Designing a minibinder against a tetratricopeptide repeat protein

Target, a tetratricopeptide repeat protein: MSEERRRGVDLFNEAWRLMETREDDDRLLHIAHASRYHWGEAEECKPENLARGEWQVSRVYTVLGRAEPAIWHAQRCLGHCEQNGIGDWDLAYGYEALARAHALAGNGEAAEWKSKAREAGDAIADPEGREHFDEDFATL

Starting minibinder: MSVEERIIRDAVELAEYDGYTPEQVEEYEAYFIRLVARVPPSRLDALLALVRRLARRARQAGDEDAHQVLGLAVYALRKVAELAE

All structures and changes in binding described here come from computation, not experiment.

1. The first candidate changes the binder's glutamine 60 to arginine, glycine 62 to histidine and histidine 67 to aspartate. The calculation disfavors it. Originally, Gln60 lies against target Phe12, Trp55 and Trp89, while His67 hydrogen-bonds to target Glu128 and His132. The candidate has no reliable bound structure, but charge may be unwelcome among those rings, and Asp67 may repel Glu128.

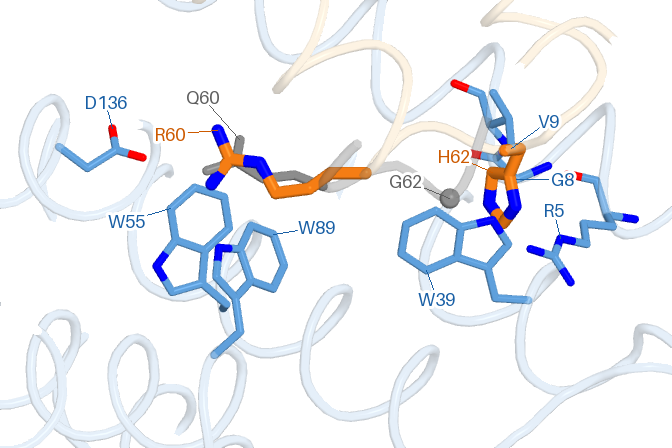
Glutamine 60 to arginine and glycine 62 to histidine, overlaid on the earlier pose, with old side chains gray, new ones orange and target residues, including Arg5, Trp55 and Trp89, blue. The close-ups each come from a single predicted structure, whose polar contacts are dashed; some don't hold up in repeat predictions, and the text doesn't count them.

2. Changing arginine 59 to valine, alanine 61 to valine and histidine 67 to asparagine is predicted to destabilize the complex. Binder Arg59 rests against target Trp89 and His132 and forms a salt bridge with Asp126. The new contacts are uncertain, though valine offers neither that reach nor that charge.

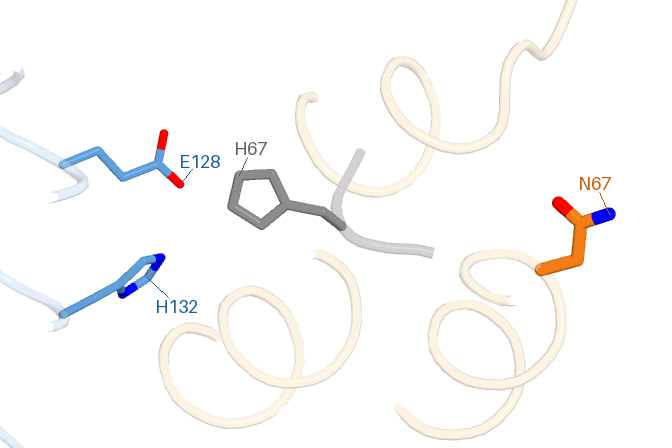
Histidine 67 to asparagine, overlaid on the earlier pose beside target Glu128 and His132.

3. With glutamine 60 to leucine and arginine 78 to glycine, the candidate is expected to be a weaker binder. Its placement is unresolved. Leucine cannot reproduce glutamine's hydrogen bonds to target Tyr93 and Asp136, nor glycine the salt bridge to target Glu131, so either loss could matter.

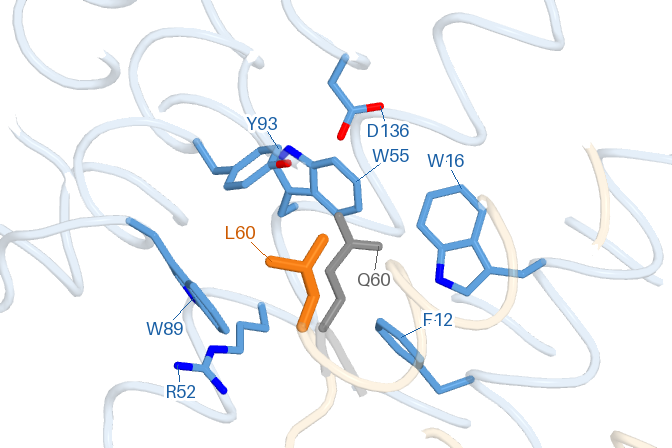
Glutamine 60 to leucine, with target Phe12, Trp55, Tyr93 and Asp136.

4. Arginine 57 to glutamate, alanine 61 to isoleucine and aspartate 63 to proline are together disfavored by the calculation. Binder Arg57 contacts target Trp16 and pairs with Asp136, despite lying near the target's Arg59. No dependable model emerges, but reversing the charge plausibly turns attraction to Asp136 into repulsion.

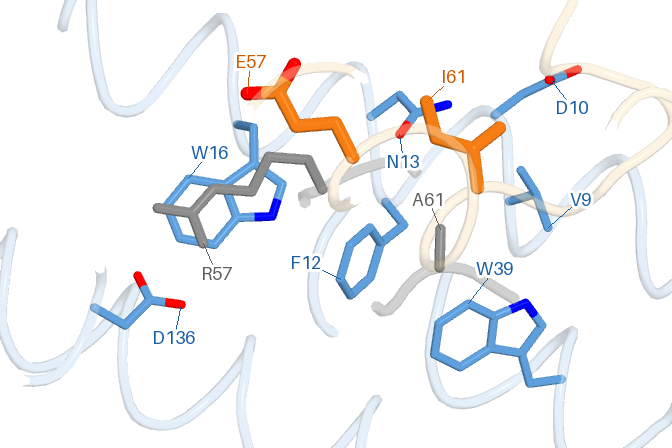
Arginine 57 to glutamate and alanine 61 to isoleucine, overlaid on the earlier pose near target Phe12, Trp16 and Asp136.

5. This candidate combines aspartate 18 to leucine, arginine 59 to glutamate and glycine 62 to tryptophan, and is predicted to destabilize the complex. Its contacts cannot be assigned. Glutamate may repel target Asp126, the old arginine's partner, and tryptophan may crowd a loop that only grazes target Arg5 and Arg52. The starting sequence remains the working design.

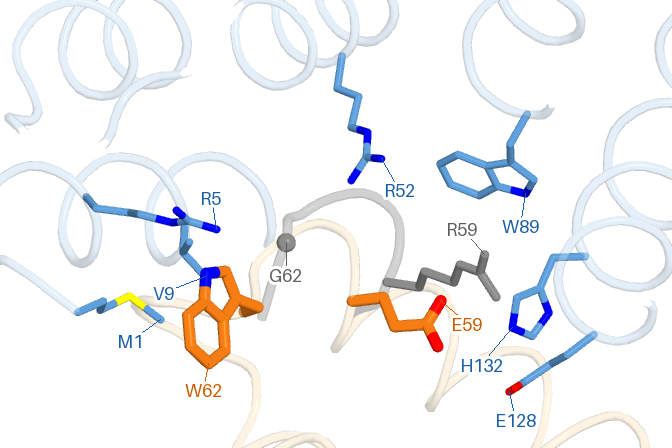
Arginine 59 to glutamate and glycine 62 to tryptophan, overlaid on the earlier pose near target Arg5, Arg52 and Trp89.

6. Arginine 52 to tryptophan and glutamine 60 to phenylalanine are predicted to stabilize the complex. Binder Trp52 gives up salt bridges to target Glu131 and Glu135, instead lying against both, plus Glu128 and His132, and hydrogen-bonding to Glu135. Binder Phe60 loses glutamine's hydrogen bonds but nestles among target Phe12, Arg52, Trp55, Trp89 and Tyr93. Nearby, binder Arg57 gains a salt bridge to target Glu20, while binder Arg56 loses its contacts with Glu135 and its packing against Asp136. Aromatic packing probably outweighs these losses, though neither substitution can be credited alone. Both enter the working design.

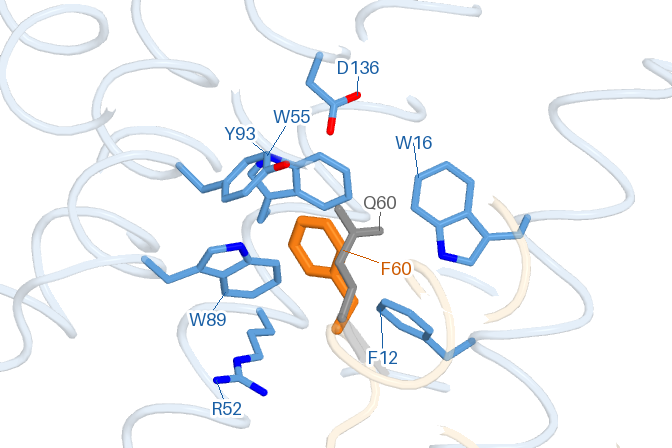
Glutamine 60 to phenylalanine among target Phe12, Trp55, Trp89 and Tyr93.

7. The combination of tryptophan 52 to histidine, arginine 57 to tryptophan and arginine 59 to valine is strongly disfavored by the calculation. Although its bound arrangement is unclear, it shrinks the ring against target His132 and removes the charges that pair with target Glu20, Asp126 and Glu128.

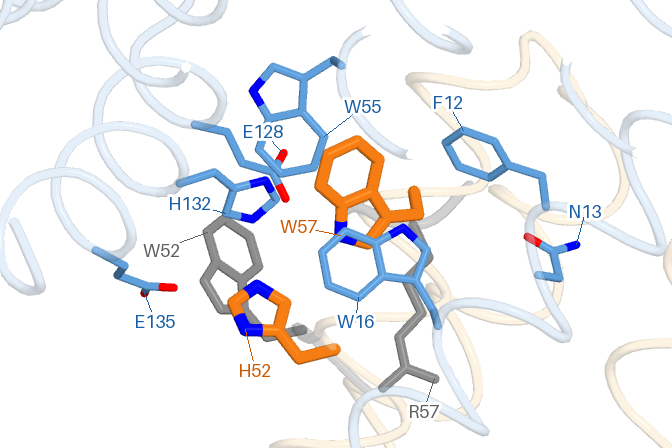
Arginine 57 to tryptophan and tryptophan 52 to histidine, with target Trp16, His132 and Glu135.

8. Changing tryptophan 52 to arginine and alanine 61 to leucine is expected to give a much weaker binder. No trustworthy placement is found, even with Phe60 retained. Losing tryptophan's broad face may be costly, and leucine may not fit where alanine meets target Phe12.

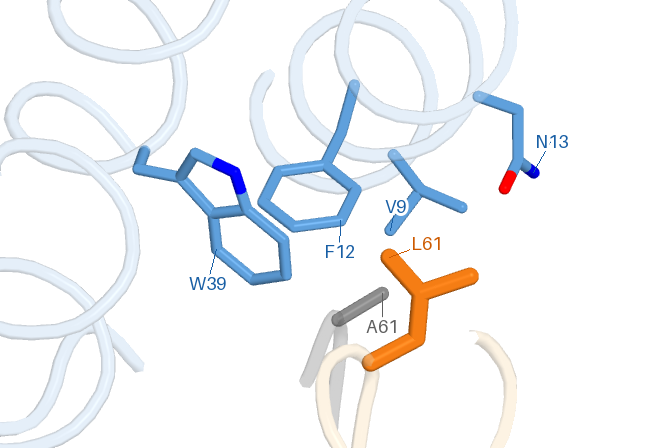
Alanine 61 to leucine near target Val9, Phe12 and Asn13.

9. Tryptophan 52 to arginine, alanine 55 to serine and phenylalanine 60 to histidine are predicted to destabilize the complex greatly. The new interface is undetermined. Besides the loss of Trp52, polar histidine probably suits the target's aromatic pocket less well than phenylalanine. Serine's effect near target His132 cannot be separated out.

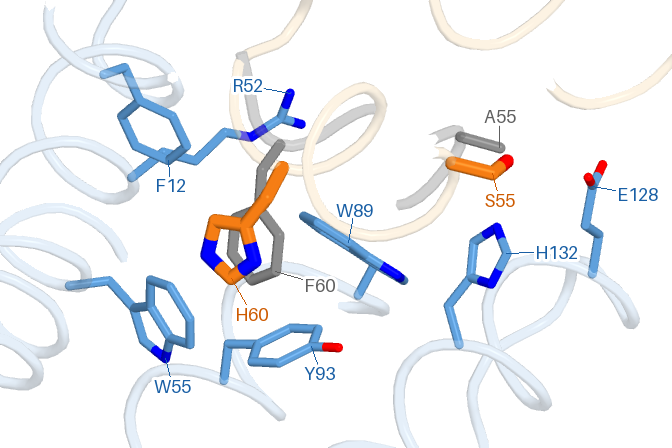
Phenylalanine 60 to histidine and alanine 55 to serine, with target Phe12, Trp89 and His132.

10. The next substitutions are tryptophan 52 to histidine, arginine 56 to threonine and arginine 59 to histidine. The calculation heavily disfavors them. Binder Arg56 spans target Trp16 and His132 and pairs with Asp136, a role that short, neutral threonine is unlikely to fill. Without a reliable structure, the other substitutions remain suspects too.

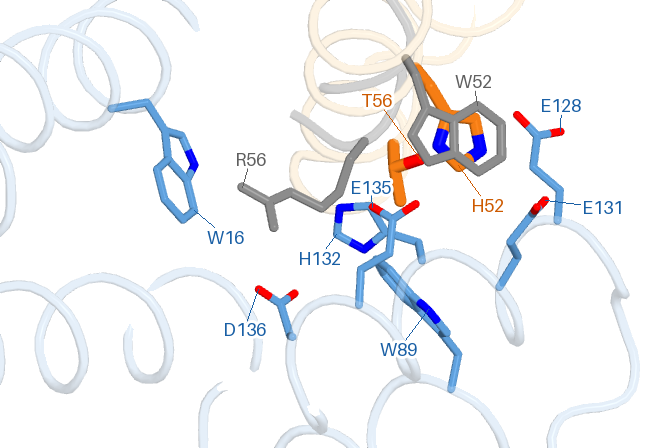
Tryptophan 52 to histidine and arginine 56 to threonine, with target Trp16, His132 and Asp136.

11. A candidate carrying tryptophan 52 to arginine and phenylalanine 60 to arginine is expected to bind far more weakly. It cannot be placed with confidence. Flexible, charged chains replace both rings, and burying a charge among target Phe12, Trp55 and Trp89 may cost too much lost hydration.

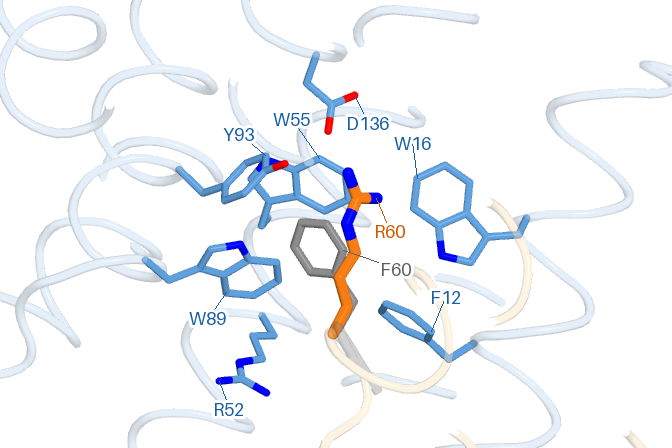
Phenylalanine 60 to arginine, overlaid on the earlier pose among target Phe12, Trp55 and Trp89.

12. Arginine 53 to lysine, alanine 55 to serine and histidine 67 to tyrosine are favored by the calculation. Where binder Arg53 only brushes target Glu20, Lys53 lies against it and forms a salt bridge. Ser55 adds a hydroxyl that hydrogen-bonds to target Glu128 and His132. Tyr67 trades histidine's hydrogen bond with Glu128 for packing, and hydrogen-bonds to target Asp126 and the Gly129 backbone. These gains apparently outweigh losing binder Arg59's bridge to Glu128 and binder Ala61's contact with target Phe12. All three substitutions are kept.

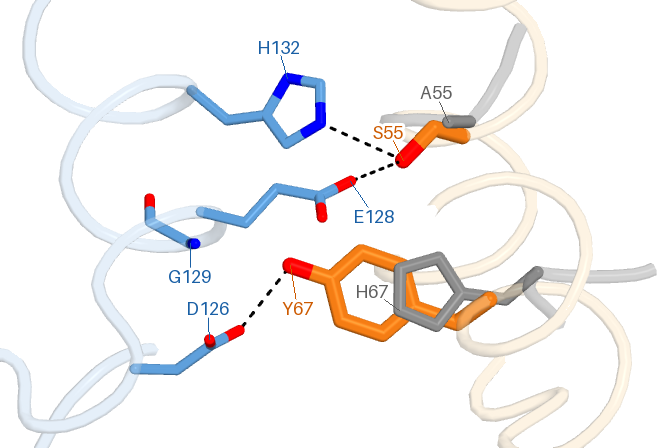
Histidine 67 to tyrosine and alanine 55 to serine, with target Asp126, Glu128, Gly129 and His132.

13. With alanine 15 to glycine, alanine 30 to glutamate and alanine 66 to valine, the candidate is expected to be a stronger binder, and it becomes the working design. None of these positions touches the target consistently, before or after, so the contacts do not explain the gain.

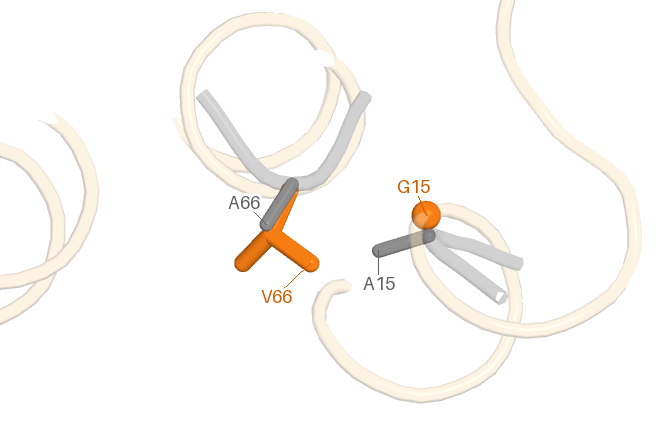
Alanine 15 to glycine and alanine 66 to valine, with no target residue close enough to draw.

14. Changing serine 55 to leucine, phenylalanine 60 to methionine and aspartate 63 to tryptophan is predicted to destabilize the complex severely. The resulting geometry is uncertain. Leucine cannot keep serine's hydrogen bond to target His132, and methionine, though hydrophobic, lacks the flat ring that seems to suit the pocket.

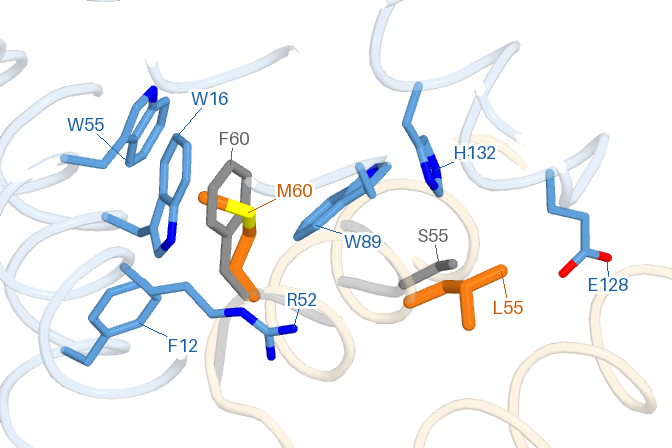
Phenylalanine 60 to methionine and serine 55 to leucine, with target Phe12, Trp89 and His132.

15. Phenylalanine 60 to tyrosine, aspartate 63 to leucine and arginine 78 to isoleucine are sharply disfavored by the calculation. No convincing bound model results. Tyrosine's hydroxyl may not fit the pocket, but isoleucine also forfeits the salt bridge to target Glu131, so the cause remains open.

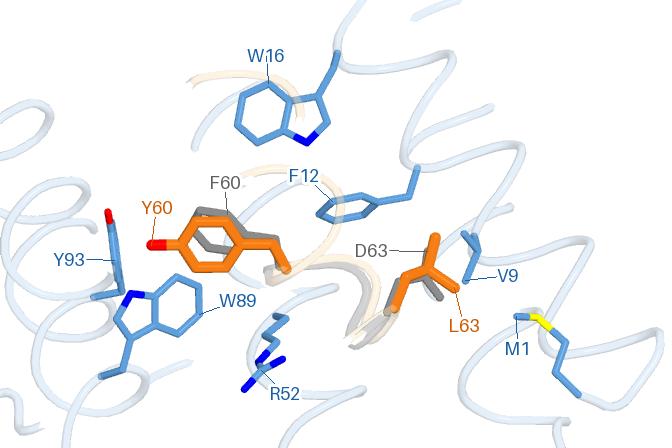
Phenylalanine 60 to tyrosine and aspartate 63 to leucine, overlaid on the earlier pose near target Val9, Phe12 and Tyr93.

16. Serine 55 to glutamate, arginine 59 to isoleucine and tyrosine 67 to glutamine are expected to make a weaker binder. Glu55 still hydrogen-bonds to target His132 but brings negative charge close to Glu128. Gln67 loses tyrosine's contacts, whereas Ile59 preserves packing against target Trp89 and the backbone hydrogen bond to target Arg52. Binder Ala61 regains target Phe12 but loses a backbone hydrogen bond to Arg5. Repulsion and the missing tyrosine seem the likeliest causes.

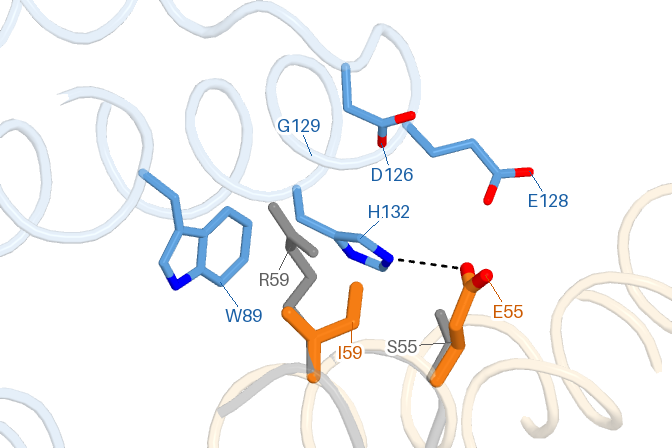
Arginine 59 to isoleucine and serine 55 to glutamate, with target Trp89, Glu128 and His132.

17. Valine 12 to leucine and arginine 56 to lysine are predicted to stabilize the complex, and both are kept. Binder Lys56 maintains the packing against target Trp16 and His132 and the salt bridge to Asp136, without arginine's close approach to the target's Arg59. Reduced repulsion is a plausible explanation. Position 12 makes no steady contact with either side chain, though an indirect contribution is possible.

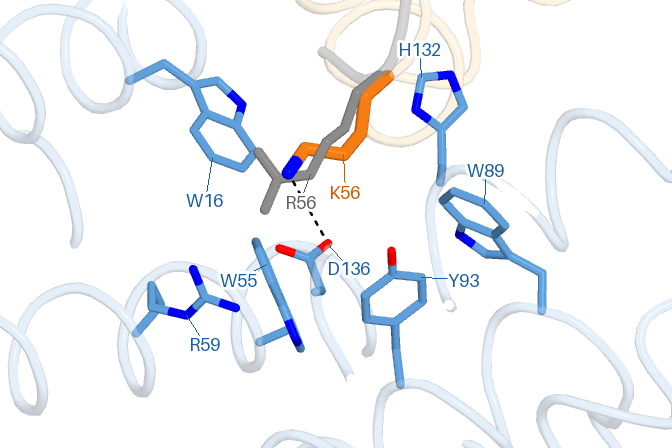
Arginine 56 to lysine, with target Trp16, Arg59, His132 and Asp136.

The best design overall, expected to be a far stronger binder than the start, has a confidently modelled interface and this sequence: MSVEERIIRDALELGEYDGYTPEQVEEYEEYFIRLVARVPPSRLDALLALVWKLSKRARFAGDEDVYQVLGLAVYALRKVAELAE

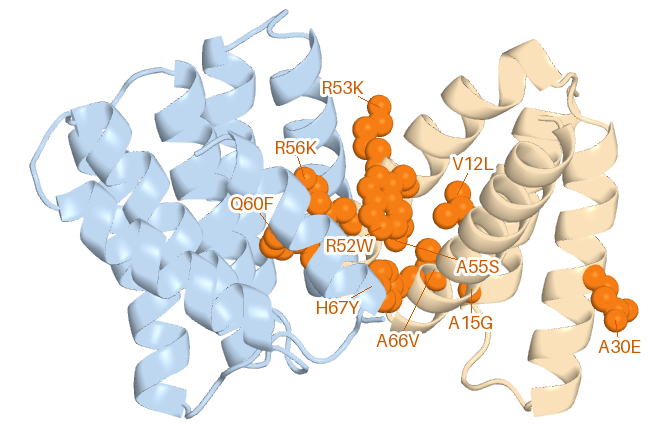
The final complex, with the target pale blue, the binder pale orange and side chains that differ from the start as orange spheres.

Against this target, the predictions favor aromatic anchors on the binder's third helix: Phe60 in the pocket of target Phe12, Trp16, Arg52, Trp55, Trp89 and Tyr93, and Trp52 across target Glu128, Glu131, His132 and Glu135. Around them, they favor a small hydroxyl at binder position 55 and a tyrosine at 67 that reaches target Asp126 and Gly129. Positive side chains complement the target's acids: binder Lys53 and Arg57 pair with Glu20, Lys56 with Asp136, and Arg78 with Glu131. Binder Arg59 contributes packing and a backbone hydrogen bond.

The calculation disfavors candidates that replace either anchor, enlarge binder Ala61, strip those positive charges or put acids near the target's own. Because the substitutions always come in groups, each preference at a single position remains an inference.